The target is a bacterial DUF4240 domain-containing protein.

Target sequence: MTDPEFWNLIALIDVTALDEGREDEAVEPLQTALNMKSEAELFGFEEALSQNLYAIDGDVFADNAGDSGGSDDGFLYARCFVVAKGQEFYEAVKSDSTRMPKSIEQWCESLLYPHRAAWAKQTGKDQSEWPFEATVSYESGSNAELWHE

Starting binder sequence: RKRFRETAEEKRAYMKARTERFLREGIISEEAFYALMELLKELPPDELERLFLRALREAVLEHNREMEARAAQ

In silico complex, binder last:
Amino acid sequence: MTDPEFWNLIALIDVTALDEGREDEAVEPLQTALNMKSEAELFGFEEALSQNLYAIDGDVFADNAGDSGGSDDGFLYARCFVVAKGQEFYEAVKSDSTRMPKSIEQWCESLLYPHRAAWAKQTGKDQSEWPFEATVSYESGSNAELWHE
Amino acid sequence: RKRFRETAEEKRAYMKARTERFLREGIISEEAFYALMELLKELPPDELERLFLRALREAVLEHNREMEARAAQ
């Protein structure tokens, strides 16, 4: 999946619902679009998502994430919010880590699942059988070059 | 991981301290605080952080909705 294709899908997220803390509702339009995608496109979405989360997985971002920066799951969810806000916001944060969201209200854990749910629906398999492994891990601490002591 | 808590005991202490601060700063209600403290004691180590963080976030959002509703009256 190309960068423009990824960000066009992300742009379907309802940012009003997202900003109000209704993350499941916010990602519903994205889920609907992903339900129509091929298996290869769903794997491509995870690769692009993982790459974008990985690129902001670093100490300067965690140090600026306020209440989210002290836990690996909280920092992941805050990074998901940054992606979910769209390309312009994401690139602004990537260029200026002080723009990281500070509050646990600014999370989007729901971004992690819609492509896997779409895959499970079209294959009739359980979501835990998701077969694709991205080239990088989006888990907090995975981008070793961005974590300095 | 040099930054993140590694043991369940360390994670519980951090979560407790943050939740106490949220009460002091008026970010959550007293009712939510006591429910969260009971939840923190009951959660198994392998789901502790994920489930507690979801519950804490919901308490913050609930409190915000209550404050907005009062201000609109």
């Amino acid at each position: 999946m190309t960068d423009p294709e990824f960000w066009n899908l992300i742009a379907l997220i309802d940012v009003t619902a997202l900003d109000e803390g209704r993350e499941d509702e916010a990602v519903e339009p994205l889920q609907t679009a992903l339900n129509m995608k091929s298996e290869a496109e769903l794997f491509g979405f995870e690769e692009a998502l993982s790459q974008n989360l990985y690129a902001i997985d670093g100490d300067v971002f965690a140090d600026n994430a306020g209440d989210s920066g002290g836990s690996d799951d909280g920092f992941l969810y805050a990074r998901c919010f940054v992606v979910a806000k769209g390309q312009e916001f994401y690139e602004a944060v990537k260029s200026d880590s002080t723009r990281m969201p500070k509050s646990i209200e600014q999370w989007c854990e729901s971004l992690l699942y819609p492509h896997r749910a779409a895959w499970a629906k079209q294959t009739g398999k359980d979501q835990s059988e998701w077969p694709f492994e991205a080239t990088v891990s989006y888990e907090s601490g995975s981008n070793a070059e961005l974590w300095h002591e | 991981r040099k930054r993140f808590r590694e043991t369940a005991e360390e994670k519980r202490a951090y979560m407790k301290a943050r939740t106490e601060r949220f009460l002091r700063e008026g970010i959550i209600s007293e009712e939510a605080f006591y429910a969260l403290m009971e939840l923190l004691k009951e959660l198994p180590p392998d789901e502790l952080e994920r489930l507690f963080l979801r519950a804490l976030r919901e308490a913050v959002l609930e409190h915000n909705r209550e404050m907005e509703a009062r201000a609109a009256q």

All structures and binding effects described here are computed, and would need confirming by experiment.

## Variant 1: positions 50 and 51

The starting binder, our first template, receives proline in place of Arg50 and glutamine in place of Leu51, both in helix 3. Arg50 only grazes target Asp73, Tyr77 and Glu109, while Leu51 has no lasting target contact.

Predicted binding is about the same, so the template stays. Pro50 brushes target Asp73 and Gln51 engages nothing, suggesting that neither position contributes much here.

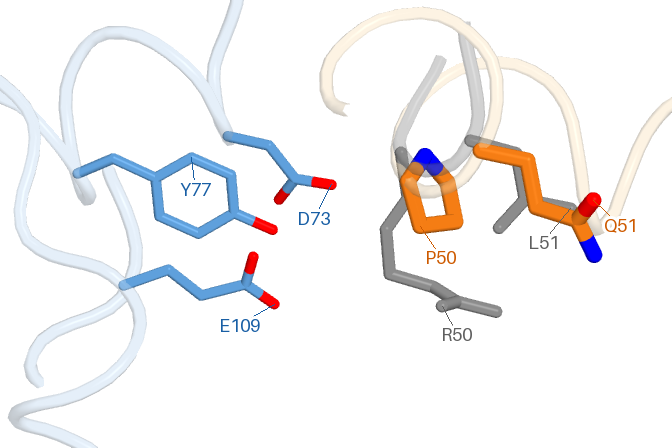
Proline in place of Arg50 and glutamine in place of Leu51, with old side chains gray, new ones orange, and target Asp73, Tyr77 and Glu109 blue. These views use one predicted model apiece and draw its polar contacts as dashes; a bond that most other predictions lack is treated as absent in the text.

## Variant 2: position 3

Aspartate in place of Arg3 reverses a charge in the binder's opening loop. Arg3 rests against target Ala62 and Trp147 and forms a salt bridge with Asp63.

The mutation is computed to be neutral and is not kept. Asp3 lies against target Gly70, while binder Arg1 takes over the bridge to Asp63, which may offset the loss.

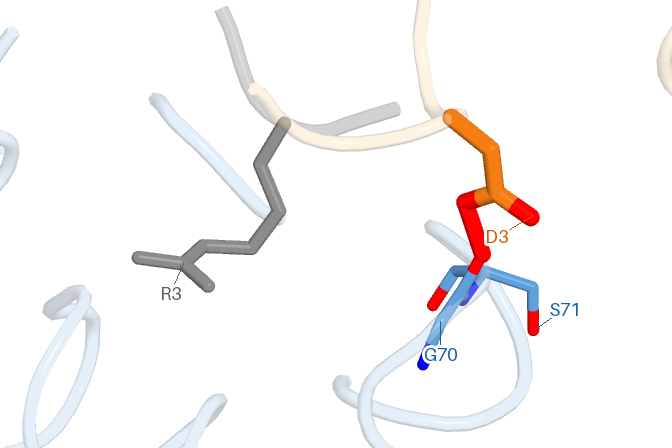
Aspartate in place of Arg3 near target Gly70 and Ser71, with the old binder overlaid on the new pose.

## Variant 3: positions 18 and 57

This variant has tyrosine in place of Arg18 and glutamine in place of Arg57. From helix 1, Arg18 hydrogen-bonds to the backbone of target Asp67. From helix 3, Arg57 bonds to the target backbone at Gly21, Ile104 and Glu105, pairs with Glu23, and lies against Ile104 and Trp107.

The result is a poorer predicted binder and is set aside. Tyr18 keeps its backbone bond, but Gln57 retains only the contacts with Ile104 and Trp107. Losing the charge at 57 is a plausible cause, though the mutations cannot be separated.

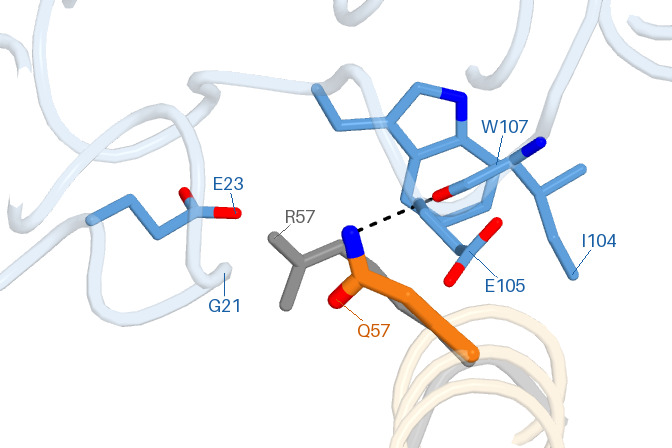
Glutamine in place of Arg57, with target Gly21, Glu23, Ile104, Glu105 and Trp107.

## Variant 4: position 57

Lysine in place of Arg57 keeps the charge facing target Glu23 but changes the group that bonds to the target backbone.

This variant is far superior by the score and becomes the template. Lys57 keeps the salt bridge, bonds to the backbones of target Gly21 and Trp107, and nestles against Gly21, Glu105 and Trp107. Elsewhere, binder Lys11, Arg50 and Leu53 gain contacts with target Asp72, Glu109 and Tyr77, respectively. The slimmer lysine may fit this acidic site better and let its neighbors settle closer.

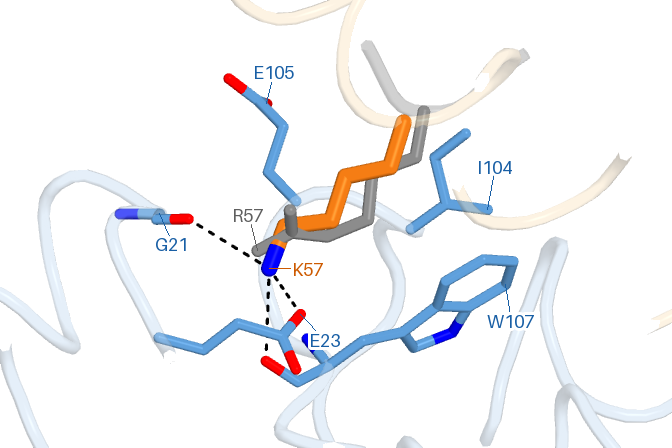
Lysine in place of Arg57, with target Gly21, Glu23, Ile104, Glu105 and Trp107.

## Variant 5: position 54

Next comes glutamate in place of Arg54, a helix 3 residue that forms a salt bridge with target Glu109.

The modelled interface deteriorates sharply, and the template keeps arginine. Glu54 still sits against Glu109, so an attraction has probably become a repulsion.

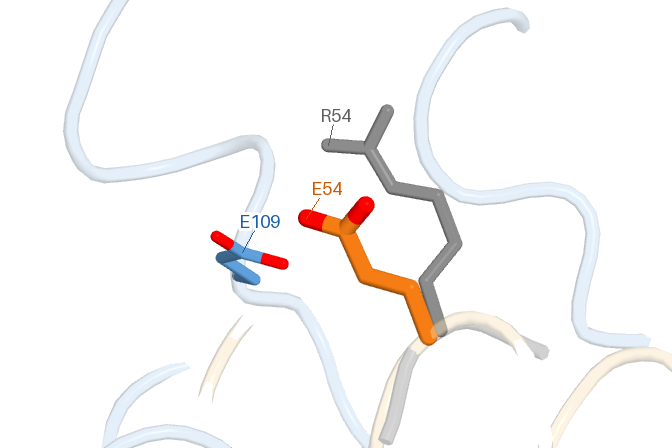
Glutamate in place of Arg54, beside target Glu109.

## Variant 6: position 4

Tyrosine in place of Phe4 adds a hydroxyl to a loop residue that touches target Gly70, Ser71, Asp72, Ser140 and Trp147.

The mutation is predicted to be tolerated, without a gain that would carry it forward. Tyr4 keeps those contacts and bonds to the backbone of target Gly69. A new hydrogen bond can be worth little, since both partners must give up bonds to water.

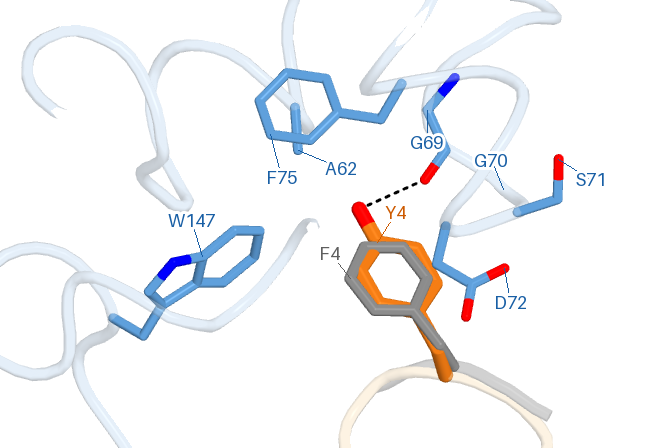
Tyrosine in place of Phe4, among target residues including Gly69, Gly70, Asp72 and Trp147.

## Variant 7: position 22

Helix 1 receives tryptophan in place of Phe22, which leans on target Asp67 and Ile104.

By the score, little changes, and the template stands. Trp22 keeps both contacts and hydrogen-bonds to Asp67, while binder Lys57 trades packing against target Trp107 for Glu23. There seems to be room for a larger ring, but no net reward.

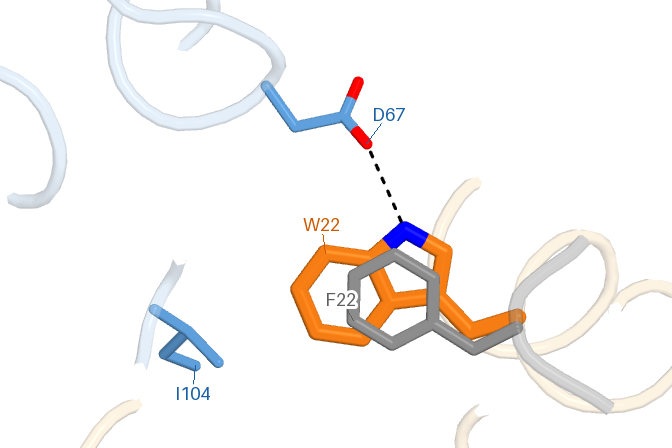
Tryptophan in place of Phe22, with target Asp67 and Ile104.

## Variant 8: position 61

Here histidine stands in place of Leu61, a helix 3 residue resting against target Gly21 and Glu105.

This is computed to be unfavorable, so leucine stays. His61 makes a backbone hydrogen bond with Glu105 but loses leucine's packing. Nonpolar contact appears to be worth more here than the added bond.

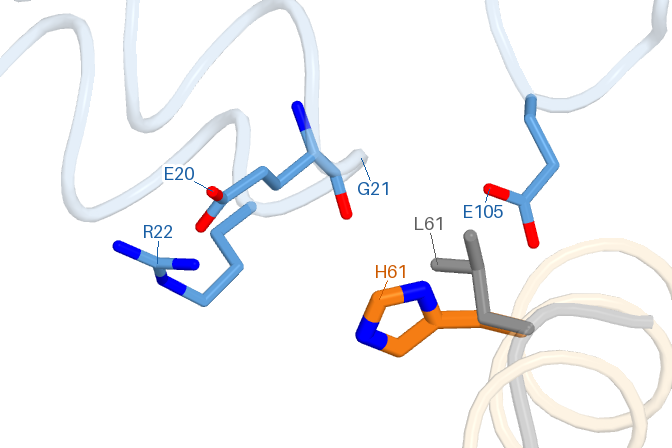
Histidine in place of Leu61, with target Glu20, Gly21, Arg22 and Glu105.

## Variant 9: position 54

Lysine in place of Arg54 keeps the positive charge of the residue paired with target Glu109.

The variant is inferior by the score and is dropped. Lys54 makes no lasting contact with the target. Charge alone seems insufficient, and the bridge probably depends on arginine's longer reach and broad guanidinium group.

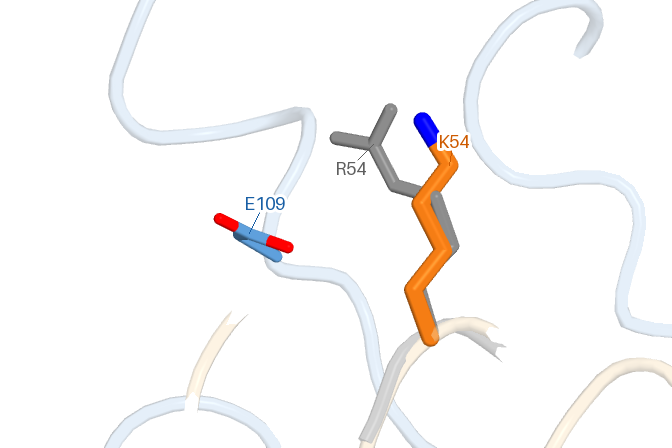
Lysine in place of Arg54, with target Glu109.

## Variant 10: position 4

Isoleucine in place of Phe4 puts a branched aliphatic side chain where the ring meets target Gly70 through Asp72, Ser140 and Trp147.

The mutation is predicted to be damaging and is not adopted. Ile4 only skims Asp72 and Ser140. Since tyrosine is tolerated, this site likely calls for a broad aromatic ring, beyond mere hydrophobicity.

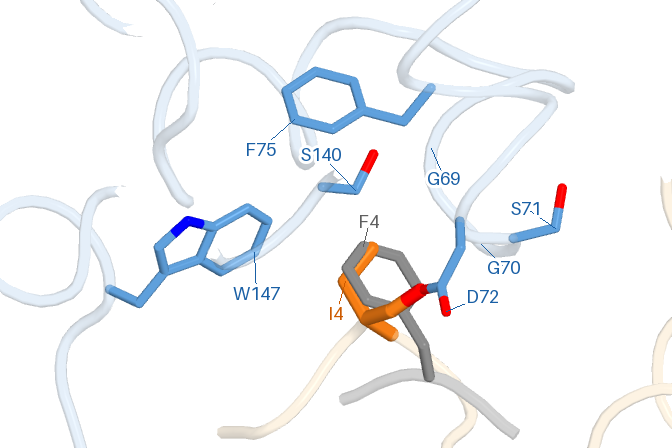
Isoleucine in place of Phe4, among target residues including Gly70, Asp72, Ser140 and Trp147.

## Variant 11: positions 5 and 57

Proline in place of Arg5 accompanies arginine in place of Lys57. Arg5, in the loop, bonds to the backbone of target Gly70, while Lys57 engages target Gly21, Glu23, Glu105 and Trp107.

The pair is computed to be roughly neutral, leaving the template as it is. Pro5 hardly reaches Gly70. Arg57 regains its earlier backbone bonds, but binder Lys11 and Leu53 lose target Asp72 and Tyr77. Given variant 4, the two mutations may be offsetting each other.

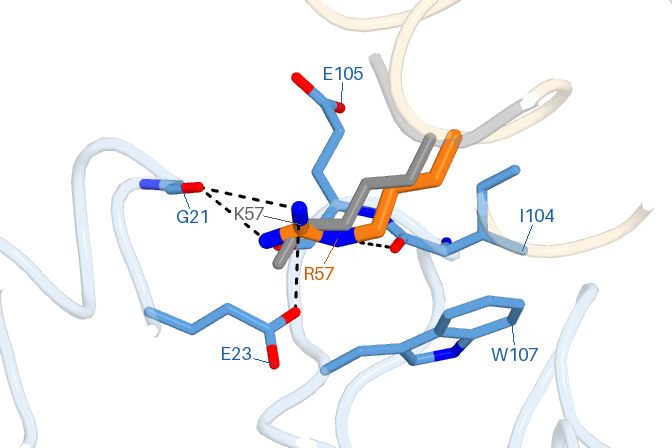
Arginine in place of Lys57, with target Gly21, Glu23, Ile104, Glu105 and Trp107.

## Variant 12: positions 19 and 57

Arginine in place of Lys57, at the site around target Glu23 and Trp107, now comes with serine in place of Thr19, a helix 1 residue without steady target contact.

This is a much poorer predicted binder and is discarded. Ser19 also stays off the target. Arg57 still pairs with Glu23, but the contacts that binder Lys11, Arg50 and Leu53 gain in variant 4 disappear. Arginine is the likelier cause, although serine may contribute.

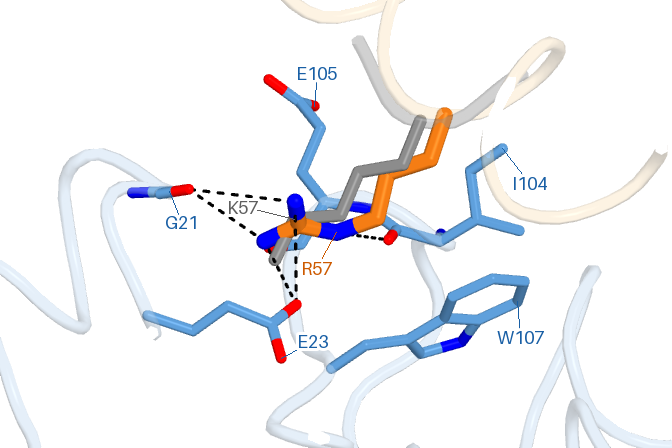
Arginine in place of Lys57, beside target Gly21, Glu23, Ile104, Glu105 and Trp107.

## Variant 13: position 5

Proline in place of Arg5, the residue bonded to the backbone of target Gly70, is now tried alone.

The mutation is predicted to be advantageous and joins Lys57 in the template. Pro5 only brushes target Gly70 and Ser71, and binder Arg3 loses its bridge to target Asp63, so the contacts do not explain the gain. Proline restricts backbone motion and might steady the loop next to binder Phe4.

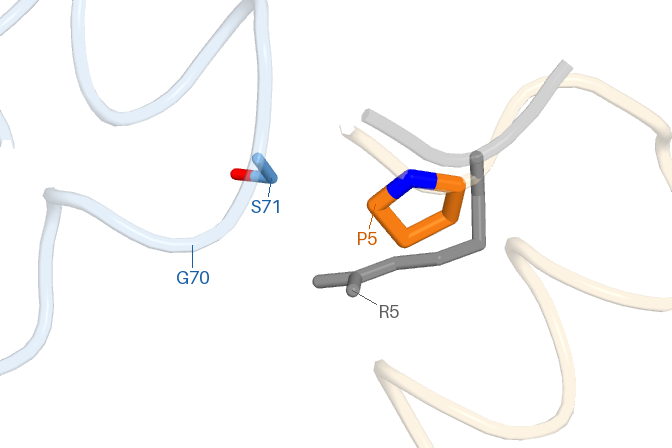
Proline in place of Arg5, near target Gly70 and Ser71.

## Variant 14: positions 1 and 53

This variant carries lysine in place of Arg1 and valine in place of Leu53. Arg1 makes a backbone hydrogen bond with target Glu149, and Leu53, in helix 3, sits against target Tyr77 and Trp107.

Together they are computed to be unfavorable, and neither is kept. Lys1 has no lasting contact. Val53 still touches both rings, but binder Lys57 shifts its packing from target Trp107 to Ile104. Valine, shorter and less suited to helices, may disturb this patch, though either mutation could be responsible.

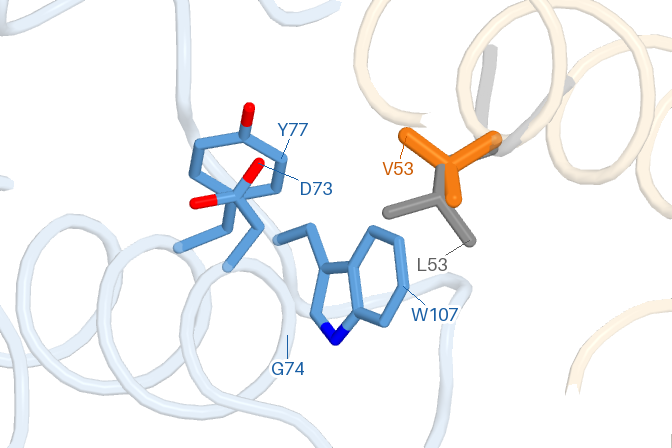
Valine in place of Leu53, with target Asp73, Gly74, Tyr77 and Trp107.

## Variant 15: positions 15 and 18

Helix 1 takes phenylalanine in place of Met15 and methionine in place of Arg18. Met15 has no steady partner on the target, whereas Arg18 bonds to the backbone of target Asp67.

The modelled interface improves, and both mutations enter the template. Phe15 packs against target Ser71, while Met18 only grazes Asp67. Binder Glu49 gains hydrogen bonds to target Ser71 and the Asp72 backbone, and binder Arg3 recovers its salt bridge, though binder Lys11 and Arg54 lose bridges to target Asp72 and Asp24. A closer fit around Ser71 may explain the gain, but neither mutation is tested alone.

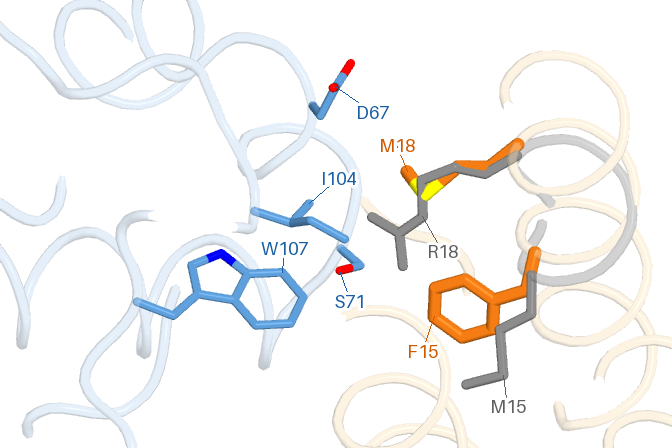
Phenylalanine in place of Met15 and methionine in place of Arg18, with target Asp67, Ser71, Ile104 and Trp107.

## Variant 16: positions 14 and 15

Arginine in place of Tyr14 and leucine in place of Phe15 change neighboring helix 1 residues that rest on target Gly70 and Ser71, respectively.

By the score this variant is inferior, so both rings stay. Arg14 touches both target residues and bonds to the Gly70 backbone, but Leu15 loses contact, and binder Glu49 gives up its bonds to the target backbone. One or both rings may help to seat this region.

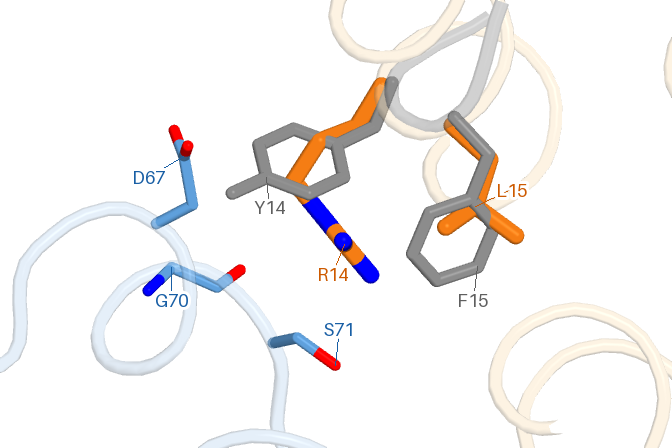
Arginine in place of Tyr14 and leucine in place of Phe15, with target Asp67, Gly70 and Ser71.

## Variant 17: positions 4 and 18

Tyrosine in place of Phe4 is paired with asparagine in place of Met18. Phe4 touches target Gly70 through Asp72, Ser140 and Trp147, while Met18 just reaches target Asp67.

The combination is predicted to be damaging and is not retained. Tyr4 again bonds to the backbone of target Gly69 but loses Ser140, and Asn18 has no lasting contact. Tyrosine's neutrality in an earlier template casts suspicion on asparagine, a poor helix former, without settling the matter.

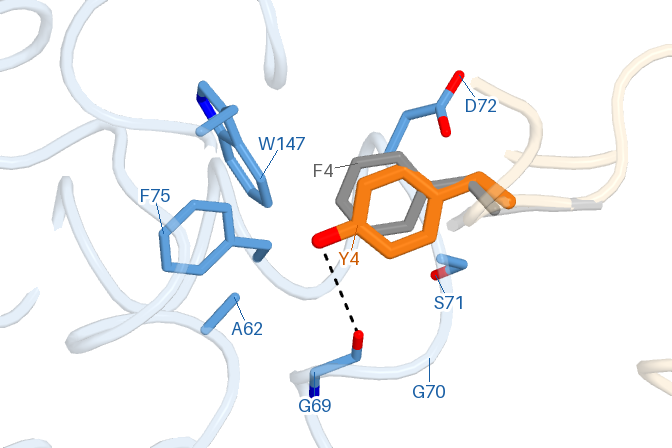
Tyrosine in place of Phe4, among target residues including Gly69, Gly70, Ser71 and Trp147.

## The best design and what the predictions favor

Variant 15 is the best overall and a far better predicted binder than the start. It carries proline in place of Arg5, phenylalanine in place of Met15, methionine in place of Arg18 and lysine in place of Arg57.

Final binder sequence: RKRFPETAEEKRAYFKAMTERFLREGIISEEAFYALMELLKELPPDELERLFLRALKEAVLEHNREMEARAAQ

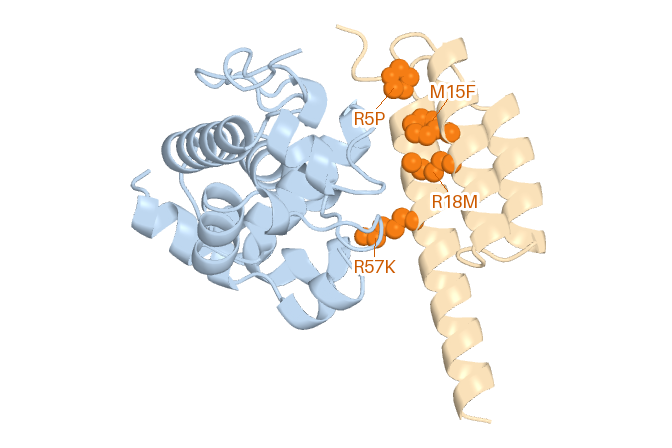
The final complex, with the target pale blue, the binder pale orange, and side chains that differ from the start as orange spheres.

Against this acidic surface, the predictions favor positive side chains matched to their sites: lysine at binder position 57, by target Glu23 and Trp107, and arginine at 54, facing target Glu109. Around them, leucine is preferred at 61 and probably at 53. Binder Leu56, Val60 and Asn64 cover target Ile104 and Glu105, binder Arg21 pairs with target Asp67, and binder Glu49 bonds to target Ser71 through Asp73, though none of these is varied.

The predictions also favor aromatic rings along the target stretch from Asp67 to Asp72: phenylalanine or tyrosine at binder position 4, phenylalanine or tryptophan at 22 and, on evidence from paired mutations only, Tyr14 and Phe15 alongside Met18. Proline is preferred at 5 despite making little contact.

They disfavor glutamate or lysine at 54, arginine and probably glutamine at 57, isoleucine at 4 and histidine at 61. At 4, 22 and 61, an added hydrogen bond brings no predicted gain, so preserving the packing there appears to matter more.